Scientist: The target is archaeal ribonuclease P protein component 4, with this sequence: MRRGNKPGFLLQVVRERISILFQLAEKELKTHPDRARRYISLARKLGMKYNVRFPRRLKRRFCKKCGILWIPGYNLKVRLNSRRKVMEYRCECGVVRGFPLHPRIQKEIVG

The starting nanobody is: DVQLVESGGGLVQPGGSLRLSCAASGRTSSVGFMGWFRQAPGKEREFIGAIAWIIGETYYALSEKGRFTISRDNSKNTLYLQMNSLRPEDTAVYYCAAAGKEVILTVGSFDYWGQGTLVTVSS

In silico complex, binder last:
Amino acid sequence: MRRGNKPGFLLQVVRERISILFQLAEKELKTHPDRARRYISLARKLGMKYNVRFPRRLKRRFCKKCGILWIPGYNLKVRLNSRRKVMEYRCECGVVRGFPLHPRIQKEIVG
Amino acid sequence: DVQLVESGGGLVQPGGSLRLSCAASGRTSSVGFMGWFRQAPGKEREFIGAIAWIIGETYYALSEKGRFTISRDNSKNTLYLQMNSLRPEDTAVYYCAAAGKEVILTVGSFDYWGQGTLVTVSS
């Protein structure tokens, strides 16, 4: 079977389902973190199945290793690393992710 | 040393809006993060949200959920908190705080504090 262009309505439905799964994860996070992880896992699988990439905003919302949704001040520590020009996100699971600063911001902090 | 002065508090009706300001002065070049906290009567001070000062990226507590917006004006060294759809439970003293380049978005991570501004939401 040929993998051709996906219809625009299908991609929109997939994106809506991903959004709903993130909302469910947020609602369940404090009381049922295992369910919250499952919702994030399902959202990632859905994106992979239909080749729907997460926008930068959503990629910064969860840990790729342990699958937990990140909430600043609750289960996520943030730190600016100006030498490496990244914002470091430290998960409760111990993983540290560095996210590149926006190019405009990188120019402003080079000094 | 960084000095922080909040303003803009007052009495507002439920459903109303209010914008708080926090003017920063002194050695502001060392500031990496600025944020807003609040303390309701009889409760502990709680995190509302913060901004990574240089890059402008914002971080909000879960309880916030879209009613409050943090912004900044670098030319005035001023932090803002726009509060919409206010409820009686938002009644509190609101504090501005500042930290260096590393912060765990909690009270203990912030080095400098303002004196607070009272917001009362009442019909």

Colleague: All structures and outcomes here are computed predictions, and none has been checked by experiment.

Scientist: Numbering each chain sequentially, what does Phe33Tyr/Tyr59Ile do to the nanobody?

Colleague: It is predicted to destabilize the complex greatly. In the starting design, our current lead, Phe33 in CDR1 rests against the target's Met87, and Tyr59 in CDR2 covers the target's Pro72 and Val78. Adding a hydroxyl to one ring and removing the other may spoil this nonpolar fit, but the variant cannot be placed reliably, so its contacts are unknown.

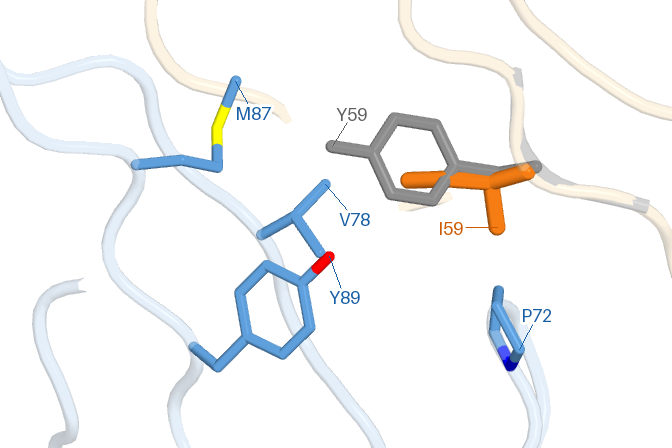
Tyr59Ile laid onto the lead's pose, with the old side chain gray, the new one orange, and target Pro72, Val78, Met87 and Tyr89 blue. Here and below, any dashes link polar atoms that lie close in one sampled model; the text goes by what most predictions agree on, which may be fewer bonds.

Scientist: What about Ile54Leu/Ile55Arg/Tyr59Gly, all in CDR2?

Colleague: That is inferior by the score. The lead's Ile54 only grazes target Glu108, while its Ile55 lies against target Ile105. No dependable pose emerges, but arginine would bring charge to a hydrophobic contact, and glycine would vacate the space that tyrosine fills.

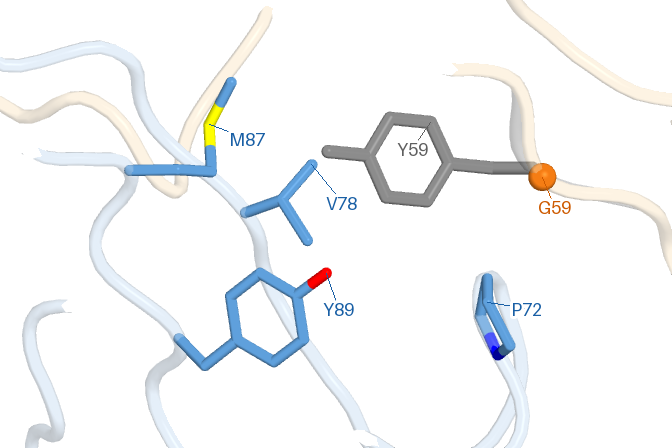
Tyr59Gly overlaid on the lead's pose, near target Pro72, Val78, Met87 and Tyr89.

Scientist: And Glu57Asp/Tyr59Arg?

Colleague: Strong destabilization is predicted. The binder's Glu57 in CDR2 forms a salt bridge with target Arg60. Aspartate keeps the charge with less reach, while arginine replaces an aromatic ring beside nonpolar residues. Either could hurt, though the new arrangement is uncertain.

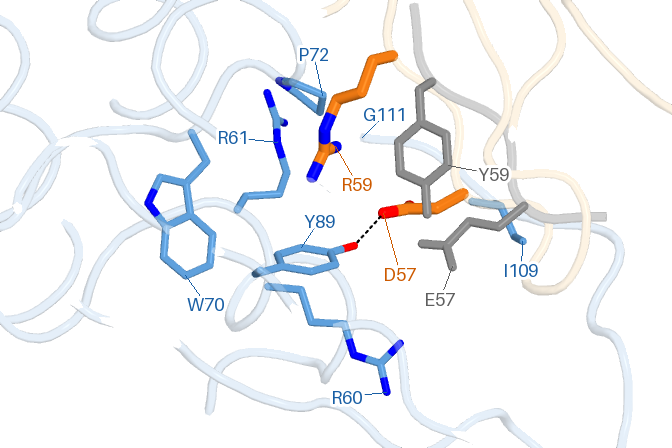
Tyr59Arg and Glu57Asp, with target residues including Arg60, Arg61, Pro72 and Tyr89.

Scientist: How does Tyr59Phe/Lys101Glu/Val103Glu fare?

Colleague: By the score it is inferior, and it has no trustworthy pose. In the lead's CDR3, Lys101 brushes target Leu80 and Val103 brushes target Val78. Phenylalanine drops only a hydroxyl, whereas glutamate at 103 could put a charge beside a nonpolar side chain. The three effects cannot be separated.

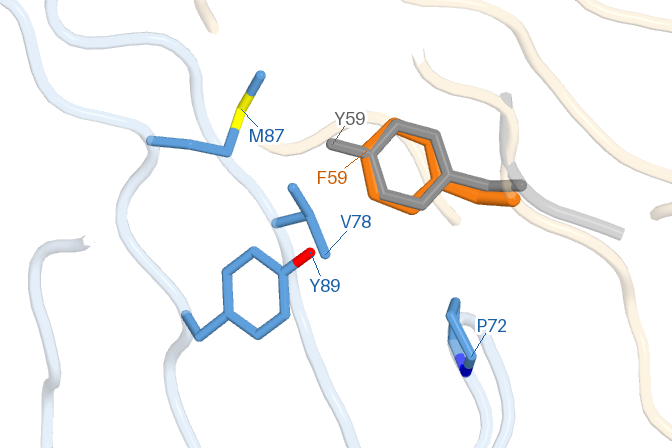
Tyr59Phe beside target Pro72, Val78, Met87 and Tyr89.

Scientist: What happens with Ile54Ser/Lys101Pro?

Colleague: The pair is predicted to destabilize the complex. Both original residues touch the target only lightly, and the variant's placement is unresolved, so contacts explain little. Proline restricts the backbone and lacks an amide hydrogen, which may suit CDR3 poorly next to the target strand carrying Leu80.

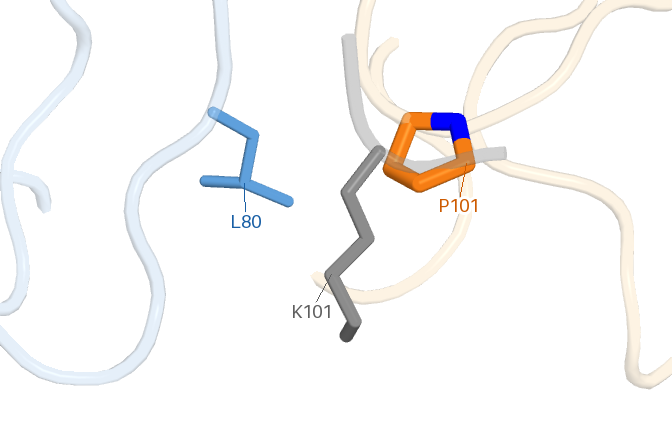
Lys101Pro with target Leu80.

Scientist: And Phe33Trp/Ile54Leu/Lys101Asp?

Colleague: This variant is inferior by the score, with no settled pose. Tryptophan may be too bulky where phenylalanine meets target Met87. The other swaps reshape the side chain near target Glu108 and reverse the charge near target Leu80, so the cause stays open.

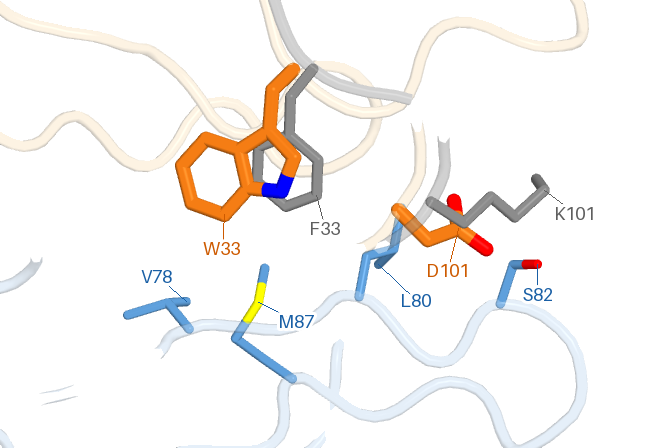
Phe33Trp and Lys101Asp with target Val78, Leu80, Ser82 and Met87.

Scientist: What does Ala52Leu/Leu105Arg do?

Colleague: The prediction is a less stable complex. Ala52 in CDR2 just reaches target Met87, and Leu105 in CDR3 sits against target Val78. The new contacts are unclear, but leucine might crowd a small space, and arginine would be costly to bury against valine.

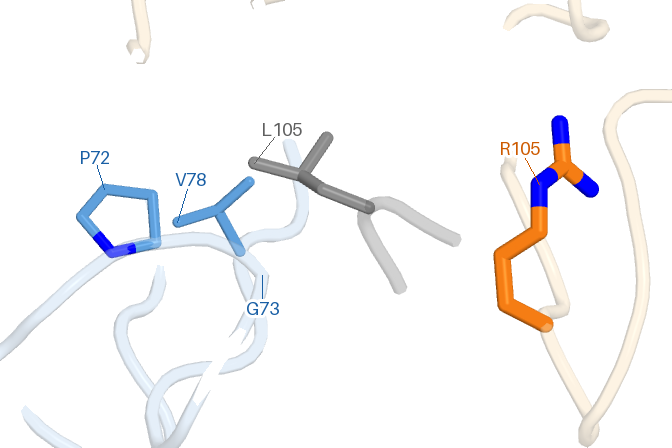
Leu105Arg superimposed on the lead's pose, near target Pro72, Gly73 and Val78.

Scientist: How about Phe33Pro/Glu57Asp/Thr106Asn?

Colleague: It is far inferior by the score and cannot be positioned with confidence. The binder's Thr106 has no consistent target contact to lose. That directs suspicion toward removing the ring against target Met87 and shortening the acid that reaches target Arg60.

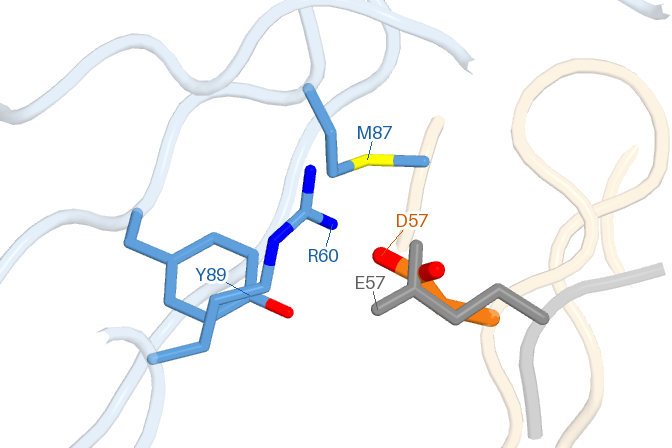
Glu57Asp laid onto the lead's pose, with target Arg60, Met87 and Tyr89.

Scientist: What about Ile54Ser/Ile104Ser?

Colleague: This is predicted to stabilize the complex, and it becomes the current lead. The binder's position 54 trades a faint contact with target Glu108 for faint ones with target Leu80 and Ile105. Ser104 in CDR3 lies against target Lys77, as isoleucine did, while the binder's Tyr59 loses its contact with target Val78. Small polar side chains may suit these spots better than bulky hydrophobic ones, but the contacts offer no clear explanation, and neither swap can take the credit alone.

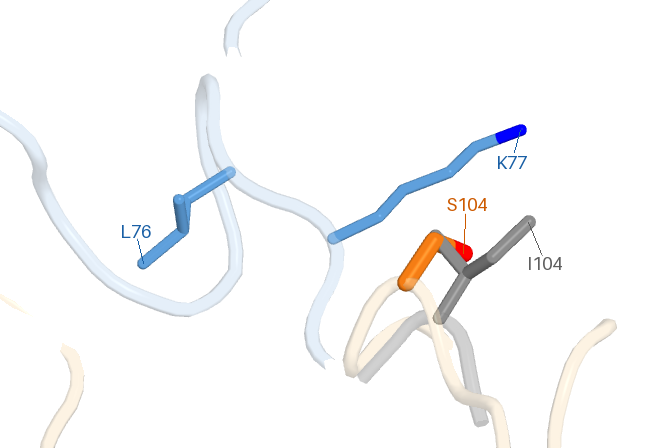
Ile104Ser beside target Leu76 and Lys77.

Scientist: From that lead, what does Ala52Val/Glu102Arg/Ser104Thr do?

Colleague: It is predicted to destabilize the complex severely, leaving no reliable pose. The lead's Glu102 lies along target Arg79, so arginine there would bring like charges together. Valine and threonine also add branching near target Met87 and Lys77, respectively, where room may be limited.

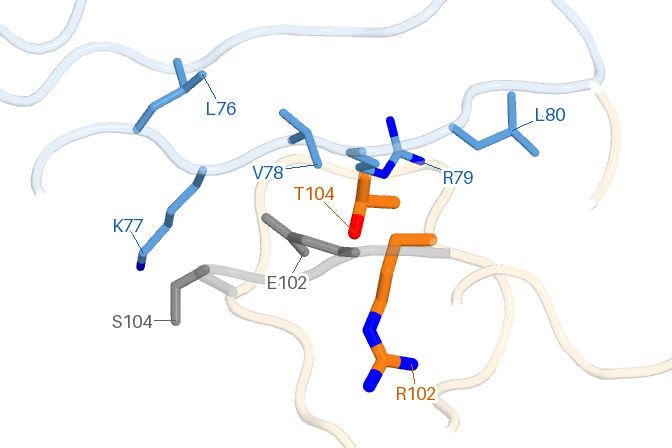
Glu102Arg and Ser104Thr overlaid on the lead's pose, along target Leu76 through Leu80.

Scientist: And Phe33Met/Ile55Gln/Lys101Asp?

Colleague: That is much inferior by the score. In the current lead, Phe33 contacts target Val78 and Met87, Ile55 contacts target Leu101 and Ile105, and Lys101 makes a backbone hydrogen bond with target Leu80. The variant's geometry is uncertain, but flexible methionine and polar glutamine could weaken both hydrophobic patches.

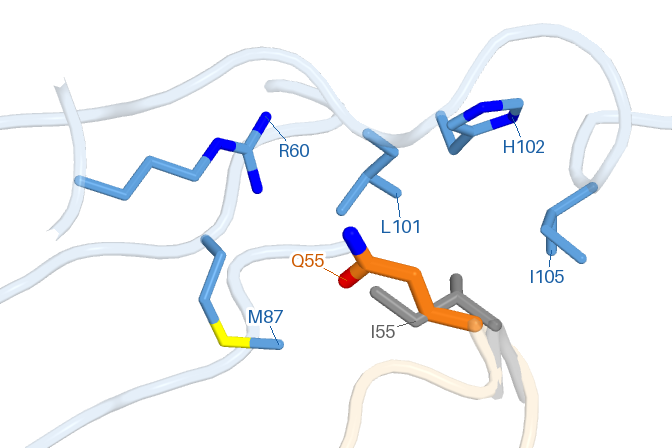
Ile55Gln placed on the lead's pose, with target residues including Met87, Leu101 and Ile105.

Scientist: How does Phe33Ile/Ile55Ala compare?

Colleague: A large loss of stability is predicted, again without a credible pose. Both replacements are nonpolar but smaller. Hydrophobicity alone therefore seems insufficient, and filling the space against target Val78, Met87 and Leu101 probably matters too.

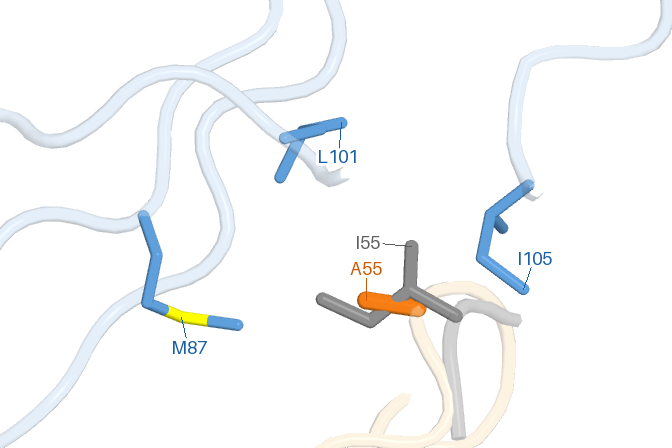
Ile55Ala superimposed on the lead's pose, near target Met87, Leu101 and Ile105.

Scientist: What happens with Ile55Val/Lys101Glu/Leu105Phe?

Colleague: It is far superior by the score, and all three swaps join the two serines in the current lead. The binder's Leu105 reached only target Pro72 in the previous lead, whereas Phe105 spans target Pro72 and Val78. Val55 keeps target Leu101 but gives up target Ile105. Glu101 preserves the backbone bond to target Leu80, and its charge may suit this basic target. Elsewhere in the binder, Glu57 gains a hydrogen bond to target Tyr89, Glu102 gains contact with target Lys77, and framework Phe47 loses target Gly73. The broader ring plausibly helps, though its contribution is not isolated.

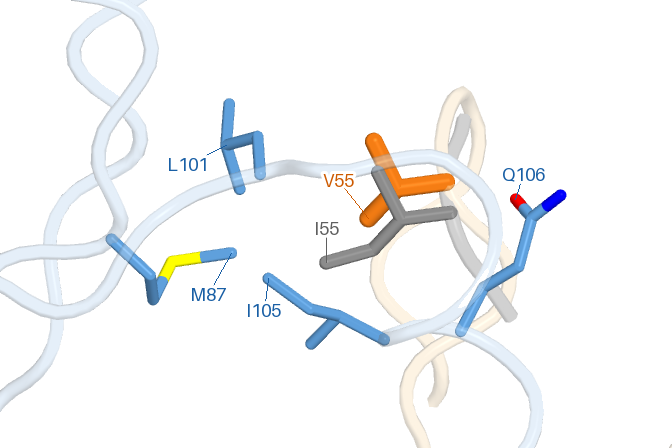
Ile55Val with target Met87, Leu101, Ile105 and Gln106.

Scientist: What does Thr58Glu/Ser104Thr/Phe105Leu do to that lead?

Colleague: It is predicted to destabilize the complex substantially. The binder's position 58 has no steady target partner before or after, Thr104 still meets target Lys77, and Leu105 still reaches target Pro72 and Val78. The binder's Phe47 and Thr106 even gain contact with target Gly73, so the contacts do not explain the drop.

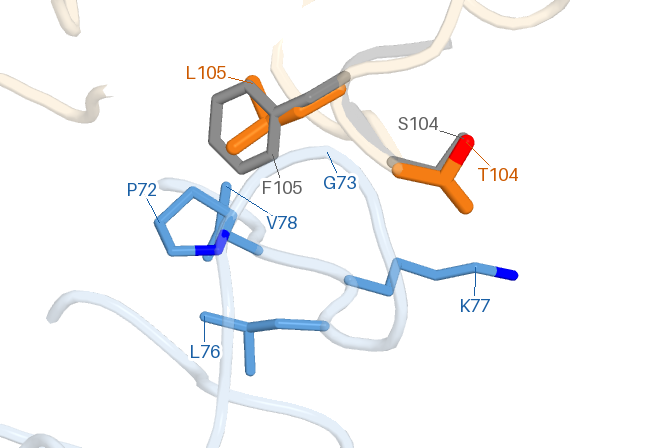
Phe105Leu and Ser104Thr with target Pro72, Gly73, Leu76, Lys77 and Val78.

Scientist: And Gly56Tyr/Phe105Leu?

Colleague: By the score, it is far inferior. Gly56 in CDR2 skims target Gln106, while tyrosine finds no lasting partner. Leu105 keeps the ring's partners, but the nanobody shifts. Its Phe47 and Thr106 pick up target Gly73, its Glu57 loses the bond to target Tyr89, and its framework Lys65 loses a salt bridge with target Glu26. Those polar losses may contribute.

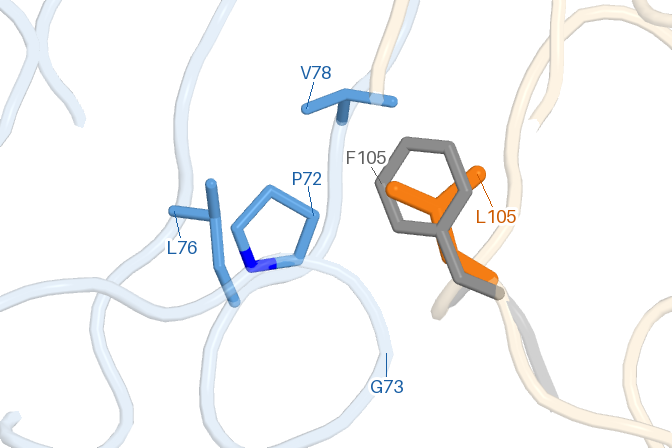
Phe105Leu beside target Pro72, Gly73, Leu76 and Val78.

Scientist: How about Thr58Tyr/Glu102Tyr/Ser104Tyr?

Colleague: The complex is predicted to be much less stable. The binder's Tyr58 finds no steady contact, and its Tyr104 stays against target Lys77. Where Glu102 lay against target Lys77 and Arg79, tyrosine meets target Val78 and Arg79. Removing an acid from between two basic residues probably costs something, and the binder's Glu57 also loses its bond to target Tyr89.

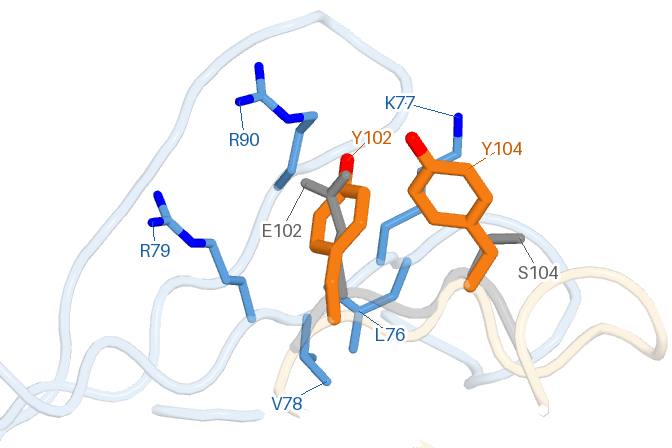
Glu102Tyr and Ser104Tyr with target residues including Lys77, Val78 and Arg79.

Scientist: What about just Ser104Thr/Phe105Leu?

Colleague: It is far inferior by the score, so the earlier drop with this pair does not require Thr58Glu. Both positions keep their target partners, and the binder's Phe47 regains target Gly73. Leucine may cover the patch less fully than a flat ring, or threonine's extra methyl may disturb the loop, but the contacts cannot decide.

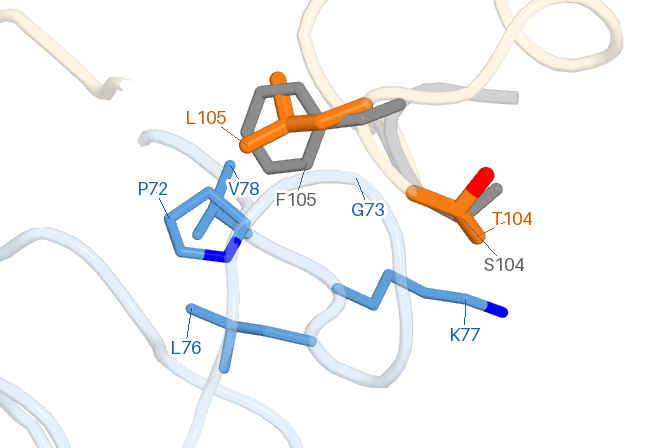
Phe105Leu and Ser104Thr near target Pro72, Gly73, Leu76, Lys77 and Val78.

Scientist: And Phe33Trp/Glu101Asp/Phe105Leu?

Colleague: These swaps are predicted to destabilize the complex sharply. Trp33 and Leu105 retain their predecessors' partners, but the pose moves, and Asp101 merely grazes target Val78, Arg79 and Leu80, without the backbone bond. The binder's Tyr59 slides from target Pro72 to Met87, and its Thr106 gains target Gly73. Its Glu57 loses target Tyr89, and its Leu62 loses target Ile71. Local changes in size seem able to unsettle the wider interface.

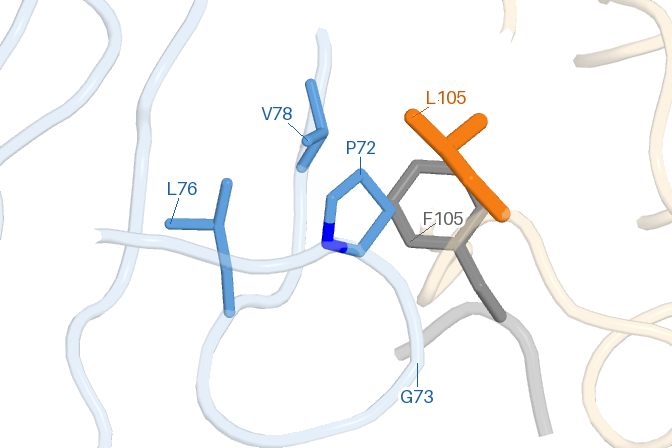
Phe105Leu with target Pro72, Gly73, Leu76 and Val78.

Scientist: What does Phe33Trp/Glu57Met/Phe105Asn do?

Colleague: It is greatly inferior by the score, with no dependable pose. Methionine cannot reproduce glutamate's salt bridge to target Arg60 and is a poor hydrogen-bond partner for target Tyr89. Asparagine would offer a polar group to target Pro72 and Val78, while tryptophan may crowd target Met87.

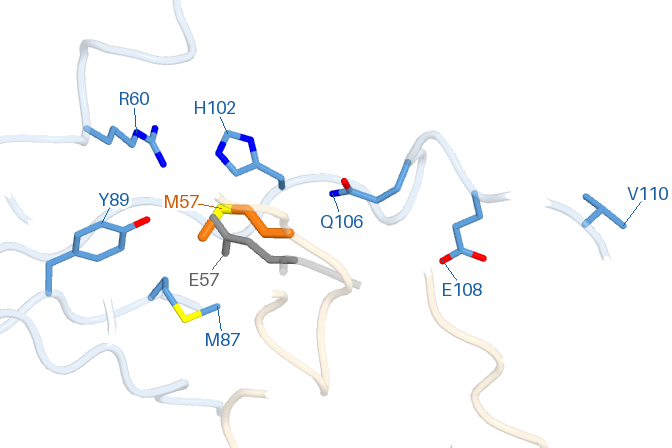
Glu57Met with target residues including Arg60, Met87 and Tyr89.

Scientist: Which design ranks highest overall?

Colleague: The one carrying Ile54Ser/Ile55Val/Lys101Glu/Ile104Ser/Leu105Phe. It is far superior to the start by the score, and its interface is predicted with confidence. Its sequence is: DVQLVESGGGLVQPGGSLRLSCAASGRTSSVGFMGWFRQAPGKEREFIGAIAWSVGETYYALSEKGRFTISRDNSKNTLYLQMNSLRPEDTAVYYCAAAGEEVSFTVGSFDYWGQGTLVTVSS

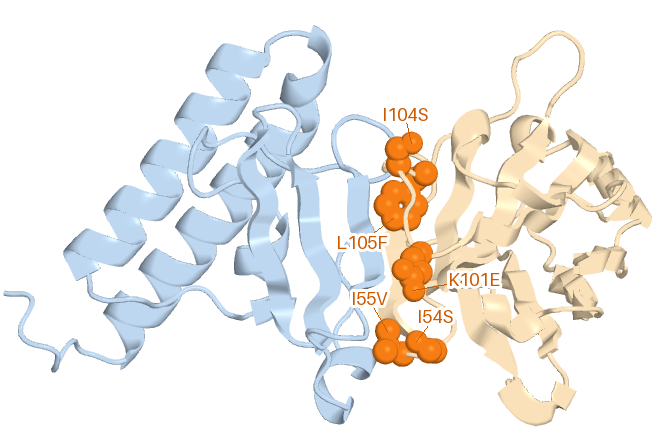
The whole final complex, with the target pale blue, the binder pale orange, and side chains that differ from the start as orange spheres.

Scientist: So what does this target want from a binder?

Colleague: The predictions favor aromatic rings over its nonpolar surface: Phe33 on target Val78 and Met87, Tyr59 on target Pro72 and Tyr89, and Phe105 on target Pro72 and Val78. Around them, the binder's Phe47 meets target Pro72, its Val55 meets target Leu101, and its Leu62 meets target Glu26 and Ile71.

They also favor a CDR3 that pairs with the target's strand, through backbone hydrogen bonds from Glu101 and Val103 to target Leu80 and Val78, respectively. Complementary charges accompany this. The binder's Glu57 reaches target Arg60 and also bonds to target Tyr89, its Glu102 lies against target Lys77 and Arg79, and its Lys65 pairs with target Glu26, although it sits near the like-charged target Arg61. At binder positions 54 and 104, a pair of serines is preferred to a pair of isoleucines.

The predictions disfavor variants that resize or remove the rings at 33, 59 and 105, shorten or neutralize the acid at 57, replace the acid at 102, or put charge or proline along the paired stretch where it could meet target Val78 or disturb the backbone. Because the swaps come in groups, each single-position preference remains an inference.